# A minibinder against a CCDC81 HU domain-containing protein

The target, from Araneoidea, possibly one domain of the protein: MKSIEEVFKEAAELPYSLMGKEITMEDAVTIWKAVGKFIRYYLQQDKHVILPNIGKFYVQEVKIPVAHNPARCLCRKRLVFQISSQLALNFRIKFSPDQIEDPNPQIRVNRSTVSCLCHKPRFKVDLCLREIVAYVFDRLAAKIPVQLPFTGIGVLIIKGETYRMLFDDRFTTKIEEADCIKEIL

The starting binder, 89 residues long: NDDDEELRALIEELARQHGGDDDPDFLAELAAASDVRTAFYLLKRFLVRKARARDYDDDDDDDDDDDDDYLDDDFLALYFLYRRAERRQ

Here is the predicted structure of the unmutated complex.
Amino acid sequence: MKSIEEVFKEAAELPYSLMGKEITMEDAVTIWKAVGKFIRYYLQQDKHVILPNIGKFYVQEVKIPVAHNPARCLCRKRLVFQISSQLALNFRIKFSPDQIEDPNPQIRVNRSTVSCLCHKPRFKVDLCLREIVAYVFDRLAAKIPVQLPFTGIGVLIIKGETYRMLFDDRFTTKIEEADCIKEIL
Amino acid sequence: NDDDEELRALIEELARQHGGDDDPDFLAELAAASDVRTAFYLLKRFLVRKARARDYDDDDDDDDDDDDDYLDDDFLALYFLYRRAERRQ
């Protein structure tokens, strides 16, 4: 799997990139790790977390009937990533329409909060996020597959007309440990 | 070519929208840029440096602006036009 360091190196090769010029690779990696921390923190609070121009992370509840006791349900939590509709439409990537029936609140990745988390100036956080989005768009425009790692969450893979998020097993297990068996009442 | 002219016009318009007319050194660099790749780089550098200067001068509620998409539709259009021009070469 591609590392985030490799992603930033490839981004820096673009002729209009500011990576390595207005922001160091070390700062960019530090910032991206803080973005991952932001996303993980709010996912554990059952919030929908939007990364503008890329997509949305959320936790979906799945009810599984207990086989020998139909009056009881196991409520399991499942991590879901939904690609940005803008990204999907621009590059003809197949996606399911947003299931907006979930009442949980949405939050966007906040550049000032990320700045506080990683102790880097807000303008560097903004630059890092802009460079990641530009990288993804440039590779998709060139029809090159994208592998975008999210530290401590998973890896986004966009290839051809499809995408998927390979969630980290450790993080998935942590979300599931917050589960409980609920009575059907 | 015609795509390069269109792309350069968009770069110059975005520069004006973000206060590029108030920076004579930037305007001189942009006017001297011989190709669109250089013009695009100069625009991005100008915007980042402007954002840096704003961060140093400001203790007020500019955090409210964090919820704006700074990779907005104008920049996405710029990236798409840039790739279209490259494909036609």

The target site mixed hydrophobic side chains, including Tyr16, Leu18, Phe123, Leu127 and Val133, with charged ones, including Glu22, Arg111, Arg122, Arg130 and Glu131. The binder met it with helix 3, an acidic helix 4, a loop and helix 5. All structures and binding outcomes here were computed, not measured.

Each variant was made from the baseline, the best design up to that point, and compared with it. Residues are the binder's unless assigned to the target.

## Helix 3 and the acidic stretch

The variant with asparagine in place of Arg45 and methionine in place of Arg52 was predicted to bind far less strongly. These helix 3 arginines had rested against target Glu22 and Phe123, respectively. Without them, the binder could not be placed reliably.

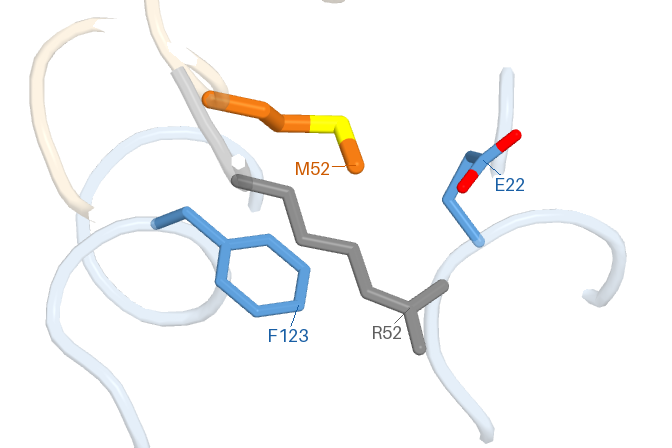
Methionine in place of Arg52 near target Glu22 and Phe123, with the old side chain gray, the new orange and the target blue. Only one of the repeated predictions is pictured each time, with dashes for its possible hydrogen bonds; a bond that most other predictions lack is treated as absent in the text.

Consider glutamate in place of Arg52 and glutamine in place of Asp68, which improved predicted binding. Position 52 stayed against target Phe123, while Gln68, in the loop, only grazed target Arg108 and Arg111. Those contacts did not explain the gain. This became the baseline.

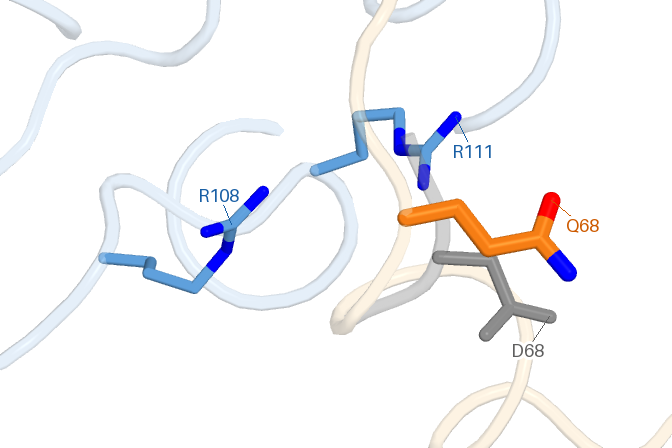
Glutamine in place of Asp68, near target Arg108 and Arg111.

The binder with tyrosine in place of Lys44 and glutamate in place of Asp63 was a weaker predicted hit. Tyr44 still lay against target Tyr16 and Leu18, but lost lysine's hydrogen bond to the Tyr16 backbone and traded a salt bridge with target Glu131 for a hydrogen bond. Position 63 made no lasting contact either way, so the lysine's charge may have mattered.

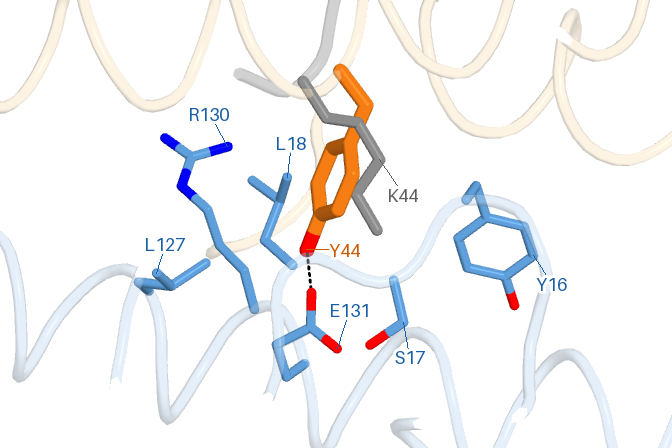
Tyrosine in place of Lys44, near target Tyr16, Leu18 and Glu131.

Leucine in place of Arg45, serine in place of Val48: modelled binding deteriorated sharply. Leu45 still touched target Glu22, but without a complementary charge. Ser48 hydrogen-bonded to target Asp126 and gave up valine's contact with target Leu18, perhaps a poor trade in hydrophobic surroundings.

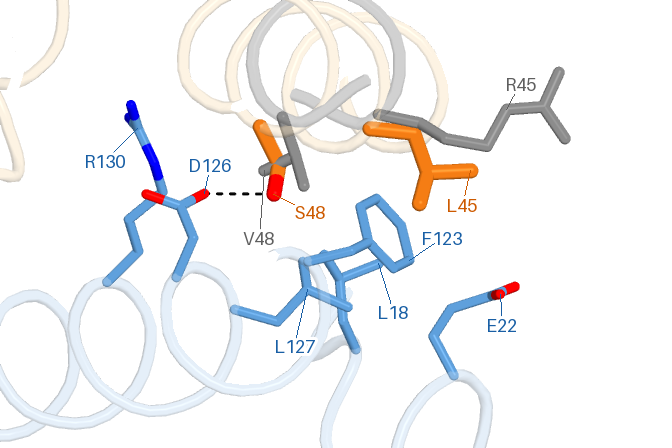
Serine in place of Val48 and leucine in place of Arg45 near target Leu18, Glu22 and Asp126, with the old binder overlaid on the new pose.

When methionine was introduced in place of Glu52 and glutamate in place of Asp55, the computed verdict was severe impairment. Both original residues had touched target Phe123, and Asp55 had hydrogen-bonded to its backbone. No dependable arrangement emerged to show new contacts.

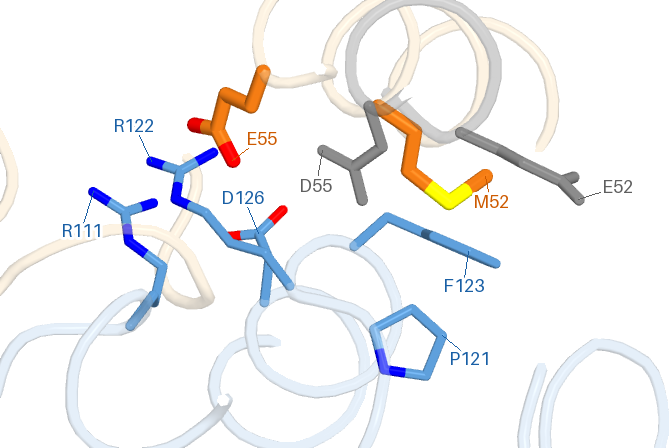
Glutamate in place of Asp55 and methionine in place of Glu52, overlaid on the earlier pose near target Arg122 and Phe123.

## The loop and the helices before it

Judged against the baseline, arginine in place of Glu52 with aspartate in place of Tyr70 diminished predicted binding. Arg52 kept touching target Phe123. Tyr70 had nestled among target Leu51, Pro52, Arg111, Leu129, Arg130 and Val133, whereas aspartate held on to nothing. Losing the ring probably hurt, although the reversal at 52 may have contributed.

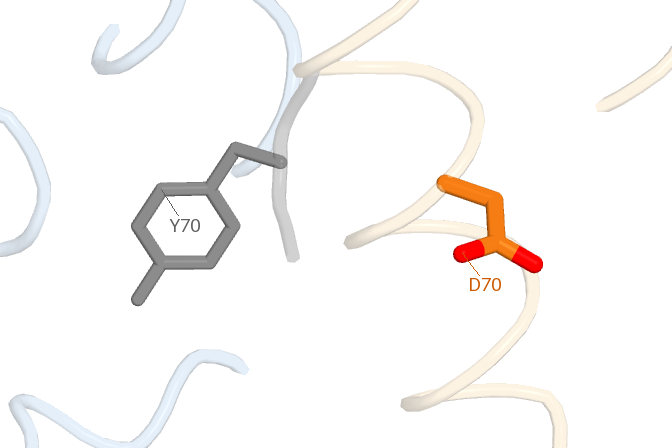
Aspartate in place of Tyr70, with the old binder overlaid on the new pose and no target residue close enough to draw.

The variant with leucine in place of Val48 and proline in place of Glu52 was expected to bind much less strongly. The original residues had touched target Leu18, Leu127 and Phe123; the variant found no convincing position. Proline, lacking a backbone amide hydrogen, may have disrupted helix 3.

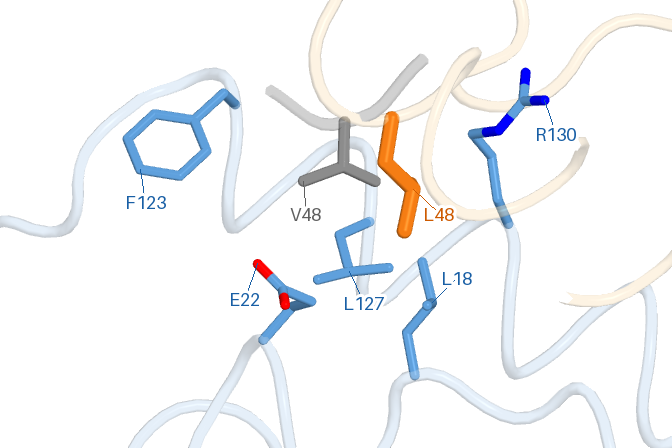
Leucine in place of Val48, overlaid on the earlier pose near target Leu18 and Leu127.

Take isoleucine in place of Phe40 and tyrosine in place of Asp69, which greatly worsened modelled binding. Position 40 still touched target Tyr16. Tyr69 reached target Pro52 and Asn53 but forfeited a salt bridge with target Arg108, suggesting that an acid suited this spot.

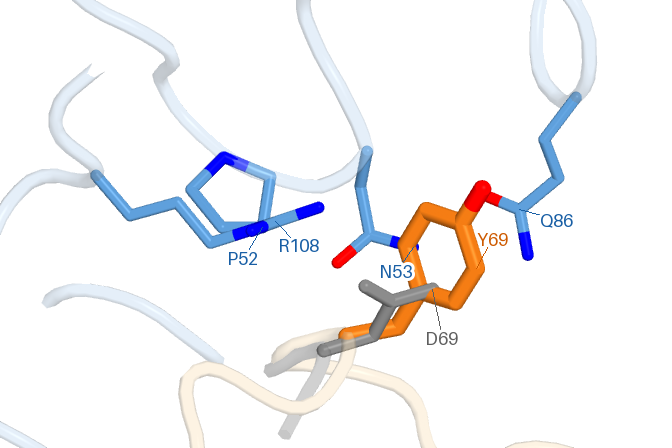
Tyrosine in place of Asp69, near target Pro52, Asn53 and Arg108.

The binder with alanine in place of Asp66 and isoleucine in place of Leu71 was a comparable predicted hit, and was not kept. Ile71 preserved the backbone hydrogen bond to target Asn53 and the contacts with target Val133 and Ala134. Ala66 shed salt bridges to target Arg111 and Arg122, so these were apparently dispensable or compensated for.

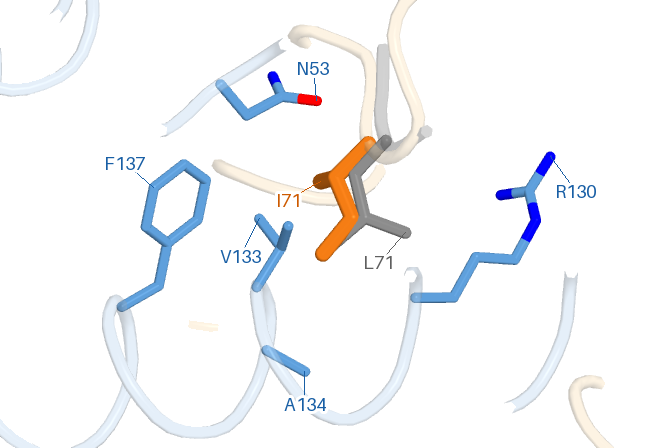
Isoleucine in place of Leu71, near target Asn53, Val133 and Ala134.

Tryptophan in place of both Asp55 and Asp65: predicted binding improved, giving a new baseline. Trp55 exchanged a hydrogen bond for broader contact across target Pro121, Arg122 and Phe123. Trp65, in helix 4, kept its backbone bond to target Arg111 and now lay against that residue and target Arg122 and Asp126. Broad rings can cover arginine side chains well, which plausibly helped.

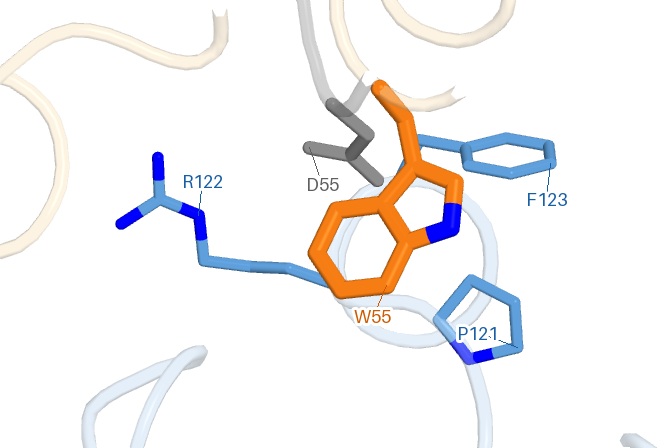
Tryptophan in place of Asp55, near target Pro121, Arg122 and Phe123.

## The middle of helix 3

With tyrosine in place of Lys44 and phenylalanine in place of Leu47, the predicted verdict was heavy impairment. Leu47 had only brushed target Arg130, while Lys44 had paired with target Glu131. The new complex was too uncertain to interpret, though losing that charge was again a possible cause.

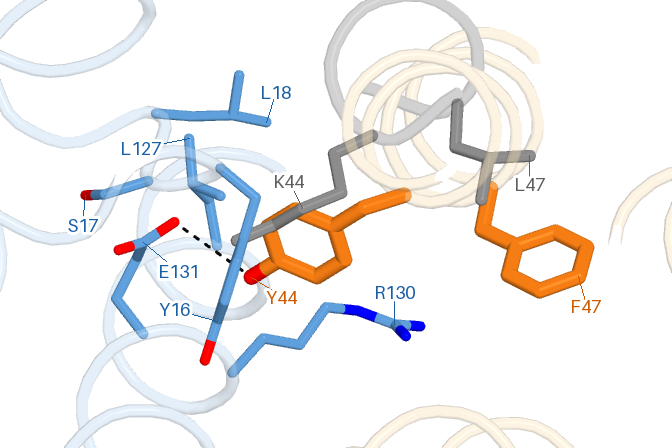
Tyrosine in place of Lys44 and phenylalanine in place of Leu47, near target Tyr16, Arg130 and Glu131.

Against the baseline, serine in place of Arg45 with tryptophan in place of Glu52 conferred much poorer computed binding. The residues facing target Glu22 and Phe123 had again both lost their charge, and again the binder had no reliable placement.

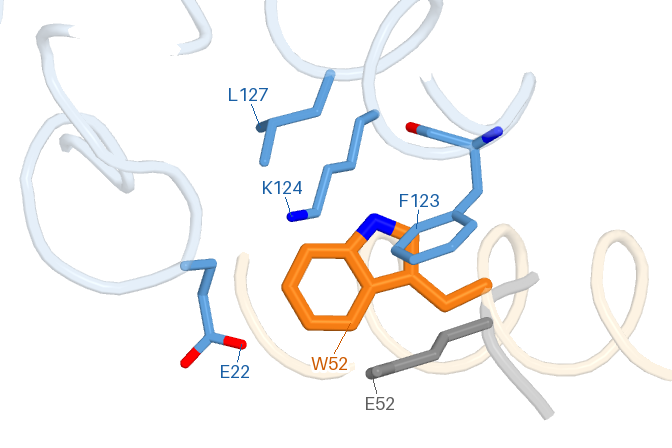
Tryptophan in place of Glu52, overlaid on the earlier pose near target Glu22 and Phe123.

The variant with valine in place of Glu52 and histidine in place of Asp67 was predicted to bind far more weakly. Glu52 had touched target Phe123, and the Asp67 backbone had bonded to target Arg108. As with every nonpolar replacement at 52, no trustworthy complex emerged, but a second mutation always clouded the cause.

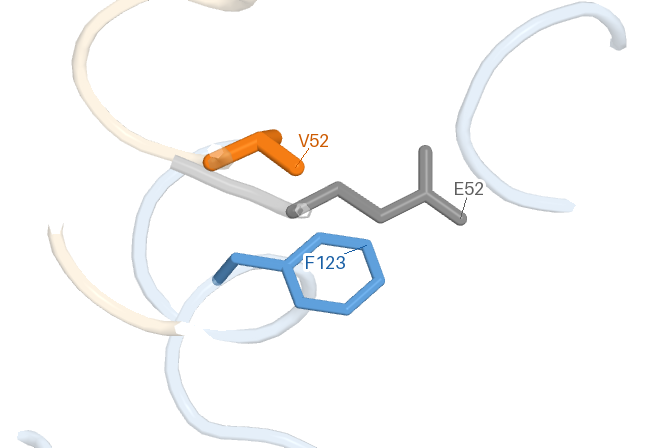
Valine in place of Glu52, near target Phe123.

## The loop and helices 3 and 5

Consider leucine in place of Arg45 and arginine in place of Tyr70, which left predicted binding far worse. Leu45 stayed against target Glu22, but Arg70 lost the tyrosine's contacts and the binder shifted. Target Arg111 and Arg130 may have repelled another positive charge.

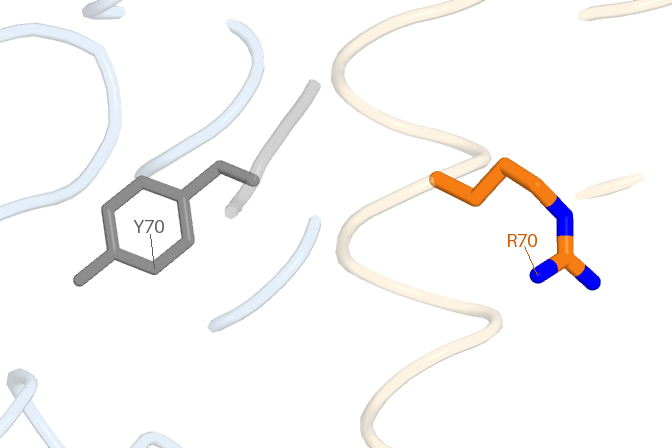
Arginine in place of Tyr70, with the old binder overlaid on the new pose and no target residue within drawing range.

The binder with glutamate in place of Leu71 and methionine in place of Arg87 was a far weaker modelled hit. Glu71 let go of target Asn53, Arg130, Val133 and Ala134, probably because a charge suited that partly hydrophobic patch poorly. In helix 5, Met87 lost a hydrogen bond to the backbone of target Ala141.

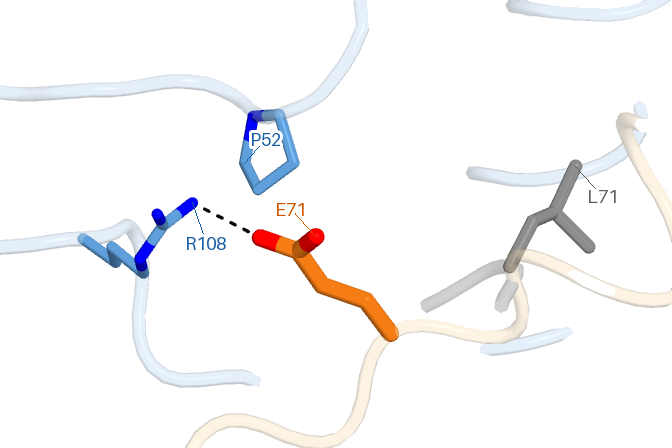
Glutamate in place of Leu71 near target Pro52 and Arg108, with the old binder overlaid on the new pose.

Leucine in place of Val48, glutamate in place of Leu71: predicted binding fell steeply. Leu48 added contacts with target Glu22 and Phe123, and Glu71 formed a salt bridge with target Arg130. These apparently could not replace Leu71's hydrophobic contacts and backbone bond, and Trp65 also parted from target Arg111.

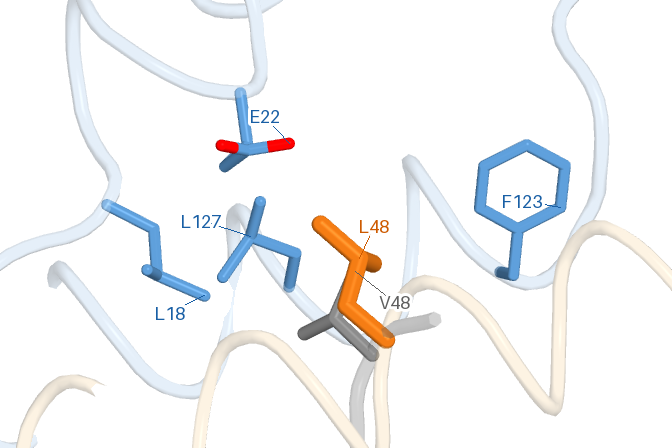
Leucine in place of Val48, near target Leu18, Glu22, Phe123 and Leu127.

With leucine in place of Phe40 and alanine in place of Val48, the computed verdict was improvement, and both were kept. Leu40 still met target Tyr16, while Ala48 retained target Leu127 but left Leu18. The contacts offered no clear reason, though both new residues favor helices and may have steadied helix 3.

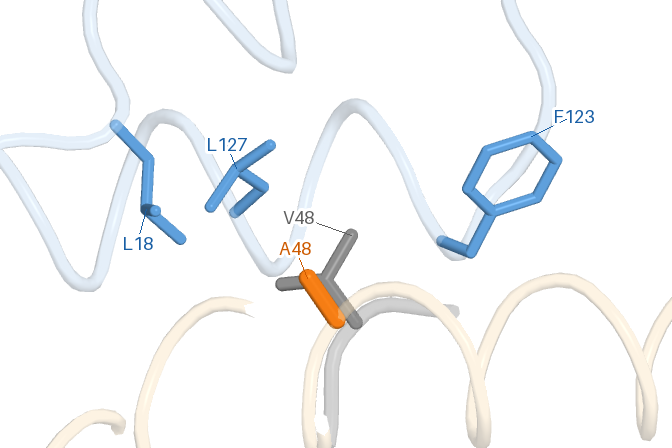
Alanine in place of Val48, near target Leu18, Phe123 and Leu127.

## The whole interface

That variant was the best overall, with a confidently modelled interface and far better predicted binding than the start. It carried Leu40, Ala48, Glu52, Trp55, Trp65 and Gln68.

Its sequence: NDDDEELRALIEELARQHGGDDDPDFLAELAAASDVRTALYLLKRFLARKAEARWYDDDDDDDDWDDQDYLDDDFLALYFLYRRAERRQ

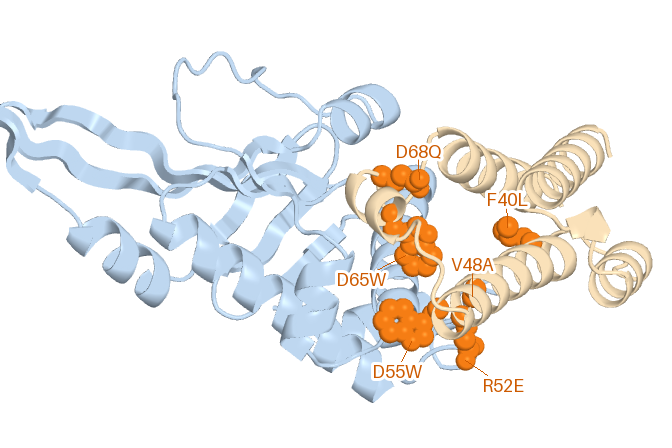
The final complex, with the target pale blue, the binder pale orange and side chains that differ from the start as orange spheres.

Because mutations came in pairs, the lessons for single positions remained inferences. In the loop, the predictions favored an acid at 69 beside target Arg108, tyrosine at 70, and leucine or isoleucine at 71 against target Val133. They also favored tryptophans at 55 and 65 around target Arg122.

Along helix 3, they preferred leucine at 40, alanine at 48, a charged residue such as glutamate at 52, and positive side chains at 44 and 45 facing target Glu131 and Glu22. Leu76, Tyr79, Phe80, Tyr82 and Arg83 supplied helix 5's main contacts but were never varied.

The predictions argued against charge at 70 or 71, tyrosine at 44, serine or leucine at 48, and nonpolar residues at 52, even beside the aromatic ring of target Phe123.